# Tuning a minibinder against a Bacillus Aha1 family protein

The target was a Bacillus protein of the Activator of Hsp90 ATPase 1 (Aha1) family, or possibly one domain of it. Its binding site combined nonpolar and aromatic side chains on helices and strands with loops rich in charged residues.

Target sequence: MIAEIRKLTDGYIVKFERQFPYTAEEVWSVLTENSSFINIDILECQLNSVLEFTWDKDRVRFEIHNEENGTLLLLKEYIHELTDHTPRDVAGWHICLNLFSFVLEGEEKEFSKDEWQQWFEIYKDKIHEVRG

Starting binder, a 74-residue design with three helices: QIFFSASGSPSIFIFLFYFRGDPDFIEILRKAQKVLRLRRRLRKSGDEDREELEEAYEEALEELREAIERARRR

The predicted pose of the binder on its target:
């Protein structure tokens, strides 16, 4: 699912939504497993529900919501300033969330630069529209 | 601060946030996927295949670490 990108008073938000037929505990486990290589500043951590942290000037928030037939995962990135690098970053998140889905489902699907490039072009256009 | 697992494997998603704009992102992603796949197999393994899977897992983890270090030096 394509991200929603909106201008805010003091920046921008990039929001991904992904629905899974798995429990919040299962989704959280995949999200948080094996984080030993990352040094990040945690703003909020609620088991099976919320993980929010800062990276440079950006703020990243994962939310896991229970639904009737599974869970909804939200990824929200609050961006201070759009740059020429931003479409690459958003395309990267898109592909990372696809990997997240494959891990949950147990699929072994390969990723390609062509797939990343296609999403990069889409998000380049969306970000250009938001700059308005 | 979140410090997960003593195994030393990175969280794929927090970690990939760090490298999502890197030119070698797809290579790193493929190596991370291999690590995650082998870890799943280890969780499901009986005694018969465990030693071979552990060796493959450690090798995949080292390959991922090396790819990360190359990306960080750019």
């Amino acid at each position: 699912m394509i991200a929603e990108i909106r201008k805010l008073t003091d920046g921008y938000i990039v929001k991904f939504e992904r629905q899974f037929p798995y429990t919040a505990e299962e989704v959280w486990s995949v999200l948080t497993e094996n984080s030993s290589f990352i040094n990040i500043d945690i703003l909020e951590c609620q088991l099976n529900s919320v993980l929010e942290f800062t990276w440079d000037k950006d703020r990243v928030r994962f939310e896991i919501h229970n639904e009737e037939n599974g869970t909804l995962l939200l990824l929200k990135e609050y961006i201070h300033e759009l740059t020429d690098h931003t479409p690459r970053d958003v395309a990267g998140w898109h592909i990372c969330l696809n990997l997240f889905s494959f891990v949950l489902e147990g699929e072994e699907k390969e990723f390609s630069k062509d797939e990343w490039q296609q999403w990069f072009e889409i998000y380049k256009d969306k970000i250009h529209e938001v700059r308005g | 601060q979140i410090f997960f697992s003593a195994s030393g494997s990175p969280s794929i998603f927090i970690f990939l946030f760090y490298f999502r704009g890197d030119p070698d992102f797809i290579e790193i992603l493929r190596k991370a996927q291999k690590v995650l796949r082998l870890r799943r197999r280890l969780r499901k393994s009986g005694d018969e295949d465990r030693e071979e899977l552990e060796e493959a897992y450690e090798e995949a983890l080292e390959e991922l670490r090396e790819a990360i270090e190359r990306a960080r030096r750019r």

Every structure and binding effect here was computed, and none was measured. Each mutant was made from, and compared with, the best binder so far, called the template.

## 1. I12V and L29A

In the starting binder, I12 on helix 1 had no steady contact, while L29 on helix 2 lay against the target's L99 and F111. Shortening both was predicted to be harmful, and no reliable binding pose emerged. Alanine may have left a gap in that nonpolar patch, though neither substitution was tested alone.

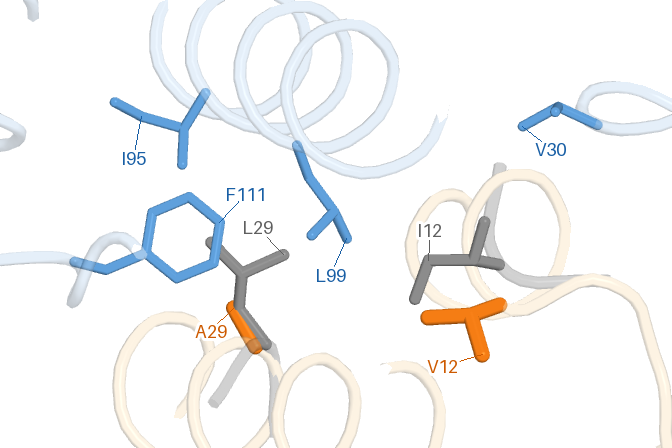
L29A and I12V near target V30, I95, L99 and F111, with old side chains gray, new ones orange and target residues blue. The close-ups each come from a single predicted structure, whose polar contacts are dashed; the description keeps to bonds found in a majority of the models.

## 2. F4L and F17Y

The binder's loop residue F4 made no lasting contact, whereas F17 on helix 1 nestled against target W55, V60 and W93. This mutant ranked lower and could not be placed with confidence. Tyrosine's added hydroxyl may have fitted poorly among those side chains, although F4L could have contributed.

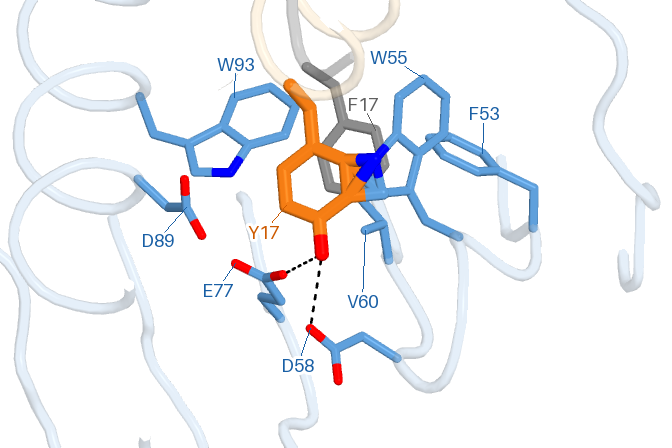
F17Y among target W55, V60, E77, D89 and W93.

## 3. F13N and Q33R

F13 on helix 1 rested on the target's V30, L99 and F100. Q33 on helix 2 touched target L99 and hydrogen-bonded to the backbone of K109. Predicted binding was reduced, and the pose became uncertain. Burying a polar asparagine in nonpolar surroundings is usually costly, and arginine might also have disturbed the hydrogen bond.

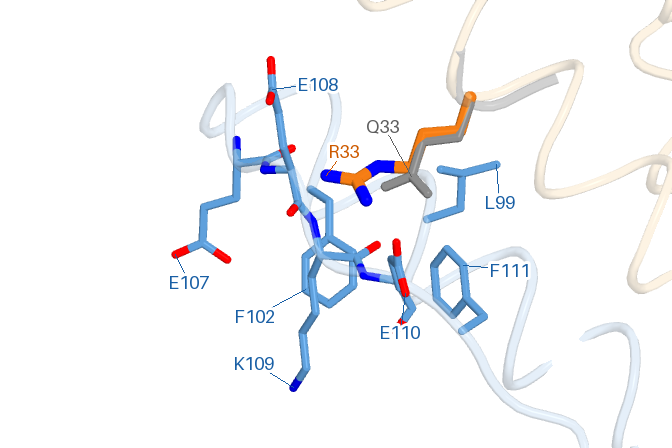
Q33R beside target L99, E108, K109 and F111.

## 4. I2L

I2, near the binder's N-terminus, had no regular partner on the target. Leucine there was predicted to be harmless. It reached target N39, while binder S11 lost its backbone hydrogen bond to target N34. The template stayed the same.

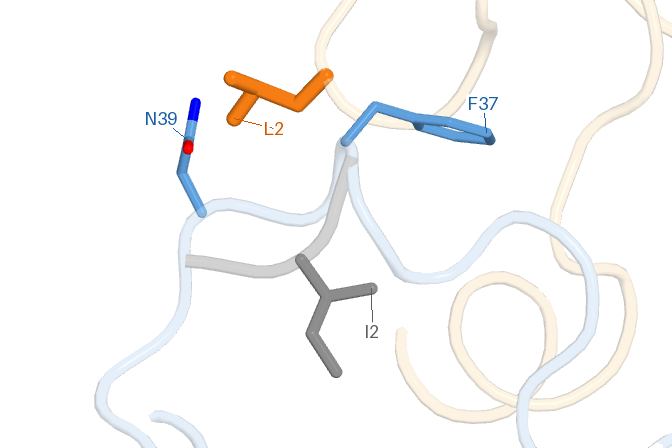
I2L near target F37 and N39.

## 5. S11L and F13V

S11, in the loop before helix 1, hydrogen-bonded to target L31, N34 and S35, and F13 covered target V30, L99 and F100. The pair was expected to hurt, with no dependable pose. Leucine lacks serine's hydroxyl and valine has less reach than phenylalanine, so either could have been responsible.

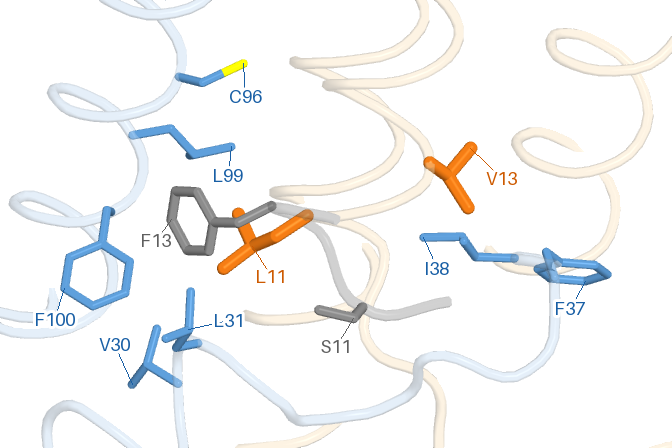
S11L and F13V near target V30, L31, L99 and F100.

## 6. I2E and R41F

Neither I2 at the binder's N-terminus nor R41 on helix 2 engaged the target consistently. Predicted binding was essentially unchanged, and the template was retained. E2 only grazed target N39 and F41 found no partner, which suggested tolerant positions outside the main interface.

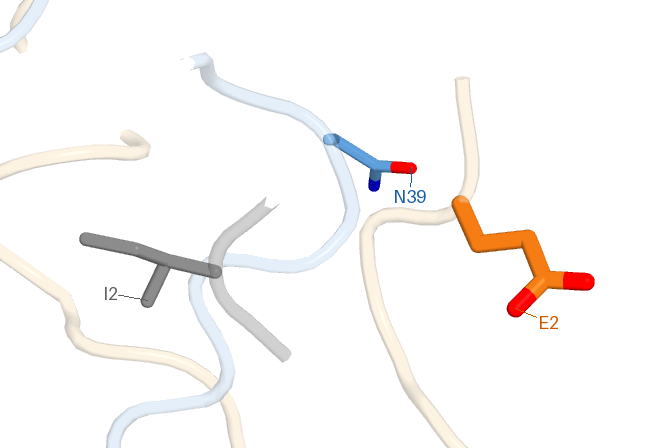
I2E next to target N39.

## 7. S11A and F13G

These substitutions removed the hydroxyl of S11, by the target's L31 and S35, and the ring of F13, on its V30, L99 and F100. They were predicted to destabilize the complex, and no convincing pose remained. Glycine offers no packing surface and tends to weaken helices, though the serine's loss may also have mattered.

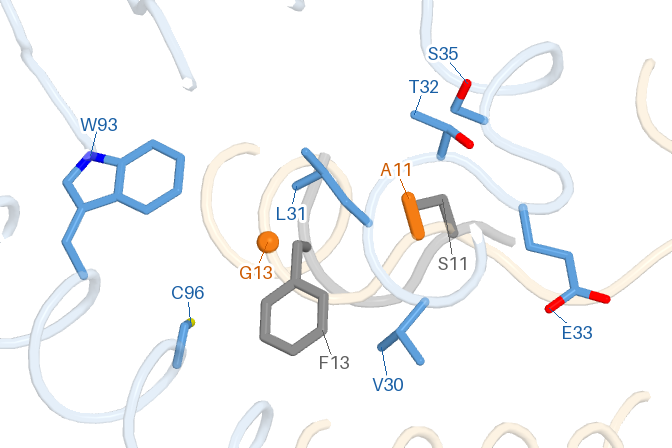
S11A and F13G near target V30, L31, S35 and C96.

## 8. G21E and I26L

G21, in the loop after helix 1, made a backbone hydrogen bond to target H85. I26 on helix 2 fitted against target F111, S112, K113 and W116. The mutant ranked lower and lacked a trustworthy pose. Glutamate may have strained the turn, or leucine's different branching may have spoiled the fit.

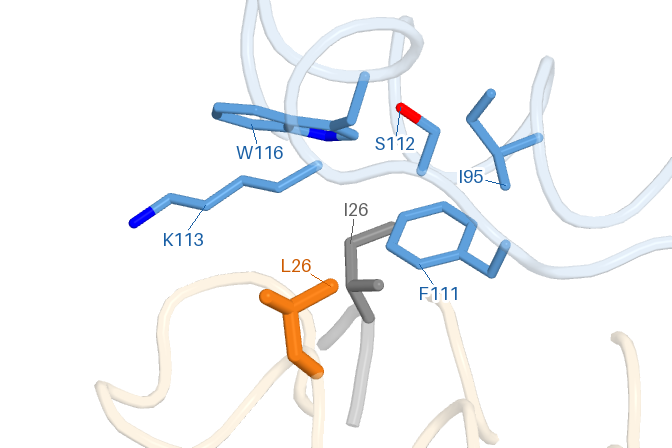
I26L against target F111, S112, K113 and W116.

## 9. R20Q and L36V

The binder's loop residue R20 formed salt bridges with target E77 and D89 and lay along G92 and W93. L36 on helix 2 touched target V103. The combination was predicted to be harmful, leaving the pose unresolved. Neutral glutamine cannot form salt bridges, a plausible cause, although valine also shortened a nonpolar contact.

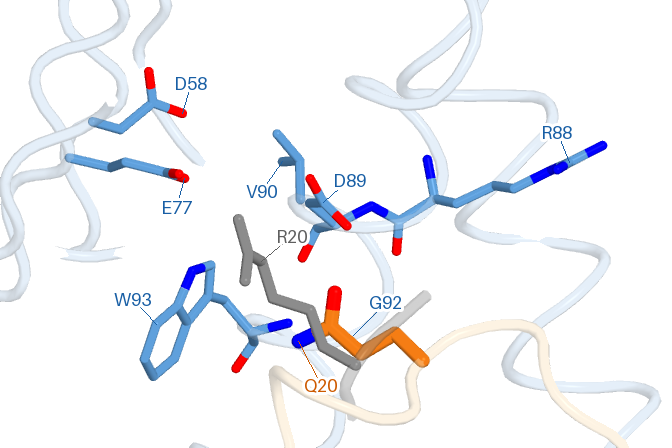
R20Q near target E77, D89, G92 and W93.

## 10. R39T

R39 on helix 2 made a salt bridge with target E33 and a hydrogen bond to N34. Threonine was predicted to be harmless but did not displace the template. It still touched E33 and bonded to N34, so the positive charge appeared dispensable here.

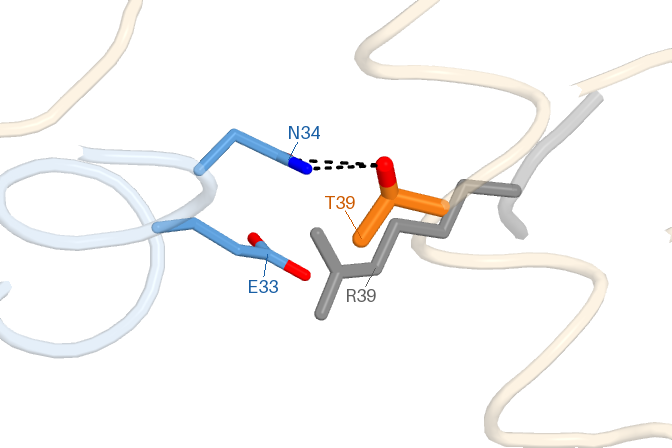
R39T beside target E33 and N34.

## 11. F17M and G21N

F17 sat against the target's W55, V60 and W93, and the backbone of G21 bonded to its H85. Predicted binding was greatly improved, and this mutant became the template. M17 kept target W55 and W93 and added D89, G92 and C96, while N21 merely brushed H85 and R88. Flexible methionine may have followed the pocket better than a rigid ring, but the gain belonged to the pair.

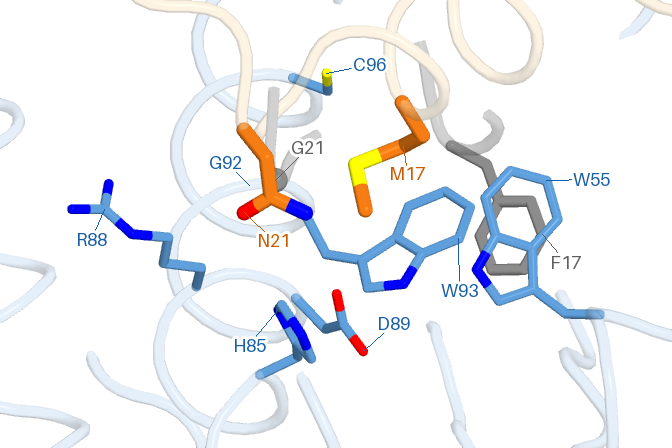
F17M and G21N with target W55, H85, R88, W93 and C96.

## 12. I14A and I68V

I14 on helix 1 leaned on the target's strand residues F53 and W55, while I68 on helix 3 had no stable contact. The mutant ranked far lower. Neither new residue held on to the target. Alanine's failure to reach the aromatic rings was the likelier cause, though valine could have affected the binder's own fold.

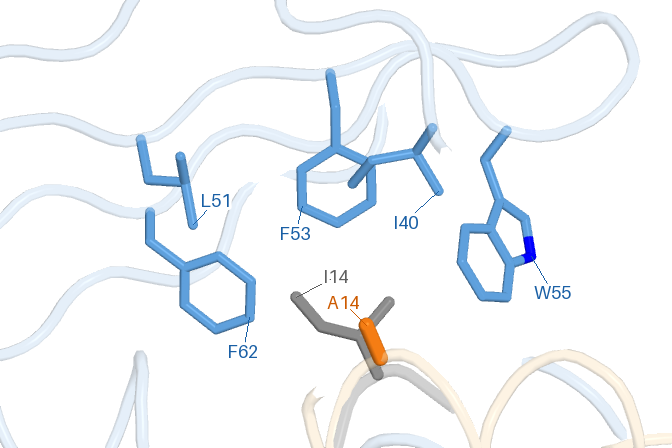
I14A facing target L51, F53, W55 and F62.

## 13. Q1H and R43F

The binder's Q1 had no persistent contact, and R43 on helix 2 formed a salt bridge with target E33. Predicted binding was about the same, so neither substitution was kept. H1 and F43 both lacked steady partners, again suggesting that a given salt bridge to E33 counted for little.

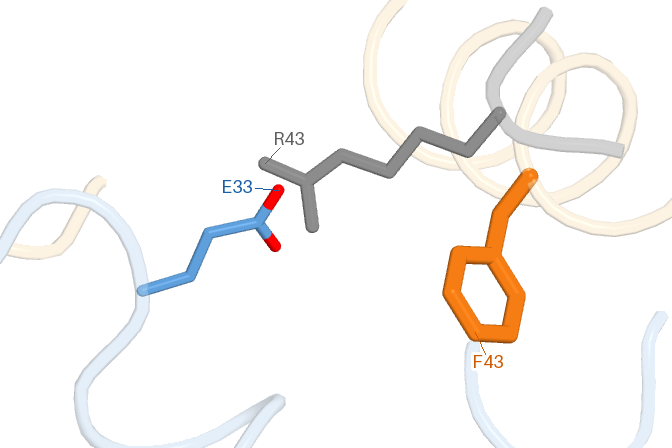
R43F near target E33.

## 14. S7A and P10A

Both positions lay in the loop before helix 1, where S7 had no steady partner and P10 skimmed target E33, N34 and S35. The pair was expected to help and was carried into the template. A10 settled against target I38, while A7 remained without a partner. Removing proline may have let the loop adjust, though its effect was not isolated.

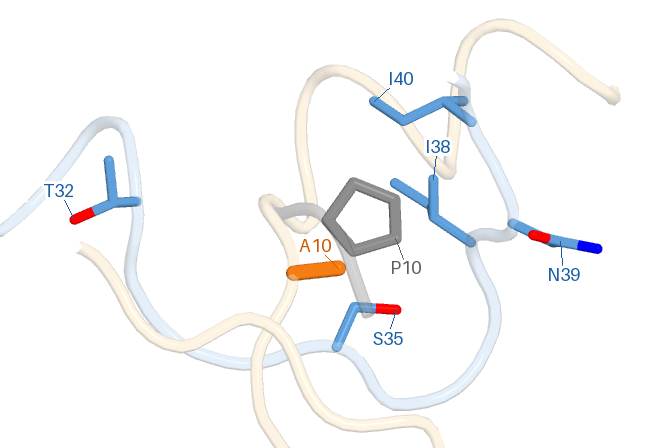
P10A near target S35, I38 and I40.

## 15. F15W and R40V

F15 on helix 1 touched target I38, and R40 on helix 2 hydrogen-bonded to the backbone of target V103. Together the substitutions were predicted to destabilize the complex severely. W15 still met I38, and V40 touched V103 and G106 without the hydrogen bond. The binder shifted, losing contacts with target W55, F62 and F111. Either the added bulk or the missing bond could have dislodged it.

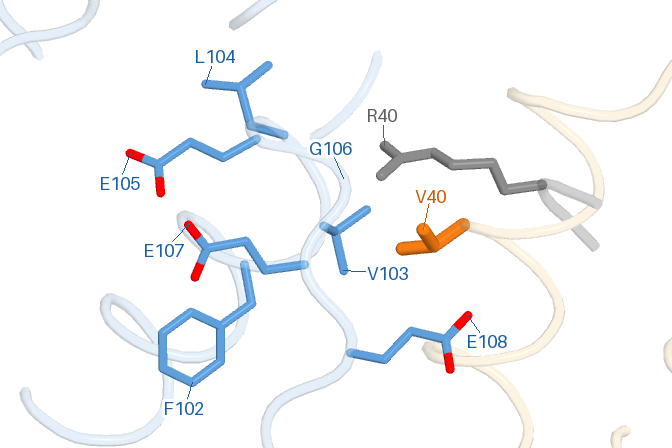
R40V beside target V103, L104 and G106.

## 16. A6R and F15E

A6, in the binder's opening loop, had no consistent contact, and F15 rested on target I38. Predicted binding was unchanged overall, and the template stood. E15 hydrogen-bonded to target S35 and touched F37 and I38. The pose moved, and binder R6, G8 and A10 paired backbones with target I42, I40 and I38. Those gains may have been offset by helix 2 losing contact with target I95 and W116.

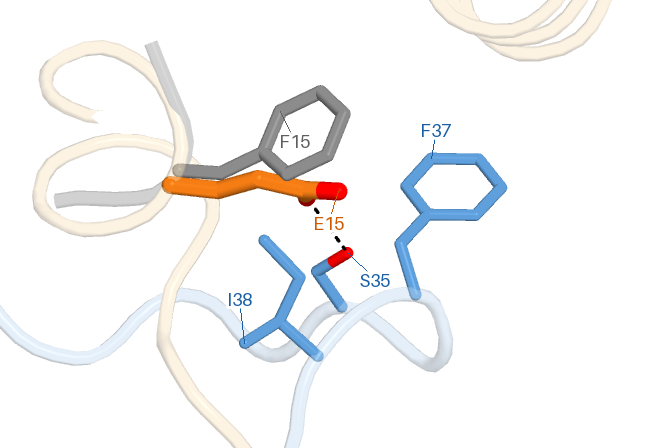
F15E with target S35, F37 and I38.

## 17. R37L

R37 on helix 2 lay against target E108 and formed a salt bridge with it. Leucine was predicted to be helpful, and this mutant took over as the template. L37 spread across target G106, E107 and E108, while binder L29 gained packing with target L99, and binder R40 with V103 and L104. A compact side chain probably seated the helix more snugly, outweighing the lost charge pair.

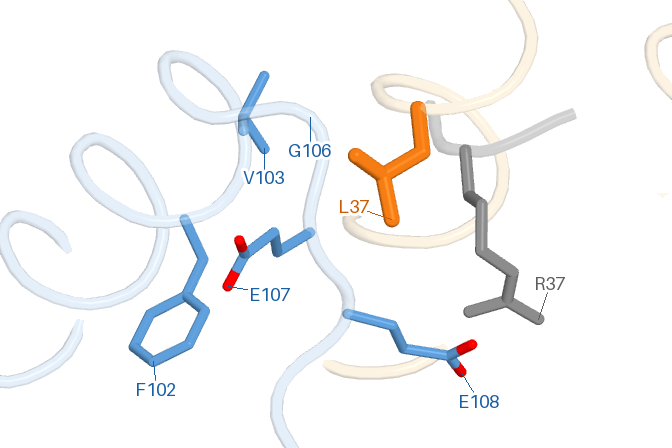
R37L against target G106, E107 and E108.

## 18. F13M

F13 still covered the target's V30, L99 and F100. The methionine mutant ranked about level and was not adopted. M13 kept target F100 and traded the others for F62, C96 and L97. Since asparagine, valine and glycine had all appeared in lower-ranking pairs, the position seemed to need nonpolar bulk, though not necessarily a ring.

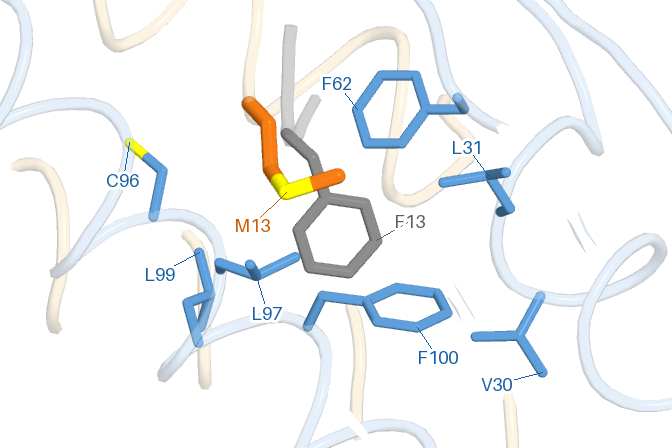
F13M among target F62, C96, L97 and F100.

## 19. I14W

In this template, I14 contacted target F37 and F53. Tryptophan was expected to hurt badly. W14 lay on target I38 and I40 instead, and binder M17 lost target G92 and C96. The large ring probably did not fit isoleucine's space and disturbed helix 1. Alongside the alanine mutant, this pointed to a preference for intermediate size.

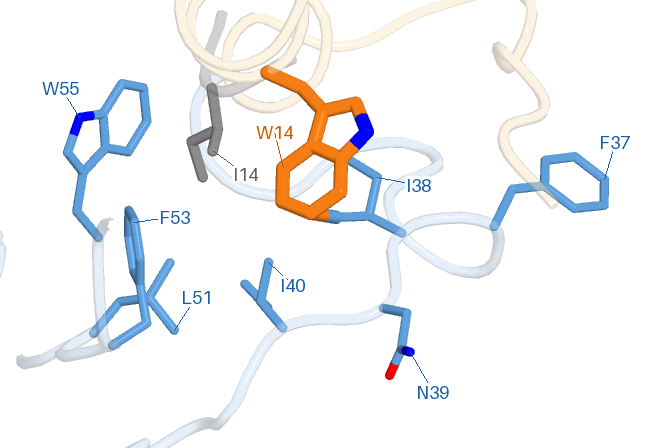
I14W near target F37, I38, I40 and F53.

## The resulting design

Mutant 17 was the best overall, carrying S7A, P10A, F17M, G21N and R37L. It ranked far higher than the starting binder, with a confidently predicted interface.

Final sequence: QIFFSAAGSASIFIFLMYFRNDPDFIEILRKAQKVLLLRRRLRKSGDEDREELEEAYEEALEELREAIERARRR

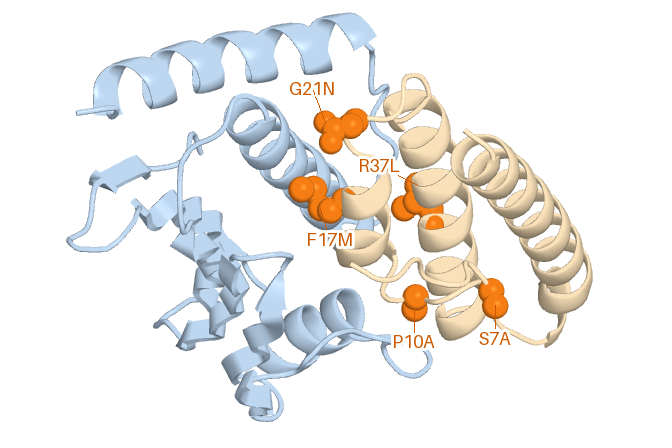
The final complex, with the target pale blue, the binder pale orange and side chains that differ from the start as orange spheres.

## What this target wants

The predictions favored well-fitted nonpolar side chains on helix 1: phenylalanine or methionine at binder position 13 against target F100, isoleucine at 14 against target F53, and methionine at 17 between target W55, W93 and C96, accompanied by asparagine at 21. In the preceding loop, they favored alanines at 7 and 10, tested together.

On helix 2, binder F25, I26, L29 and L36 covered the target surface formed by I95, L99, V103, F111 and W116, and leucine was preferred to arginine at 37. The polar contacts that looked worth keeping were binder R20 with target D89, and binder Q33 and R40 with the target backbone, although that evidence came from double mutants. Individual salt bridges to target E33 seemed optional, and the binder's N-terminus was tolerant.

The clearest thing to avoid was tryptophan at 14. With less certainty, the predictions also argued against alanine at 14 or 29, small or polar residues at 13, and tyrosine at 17.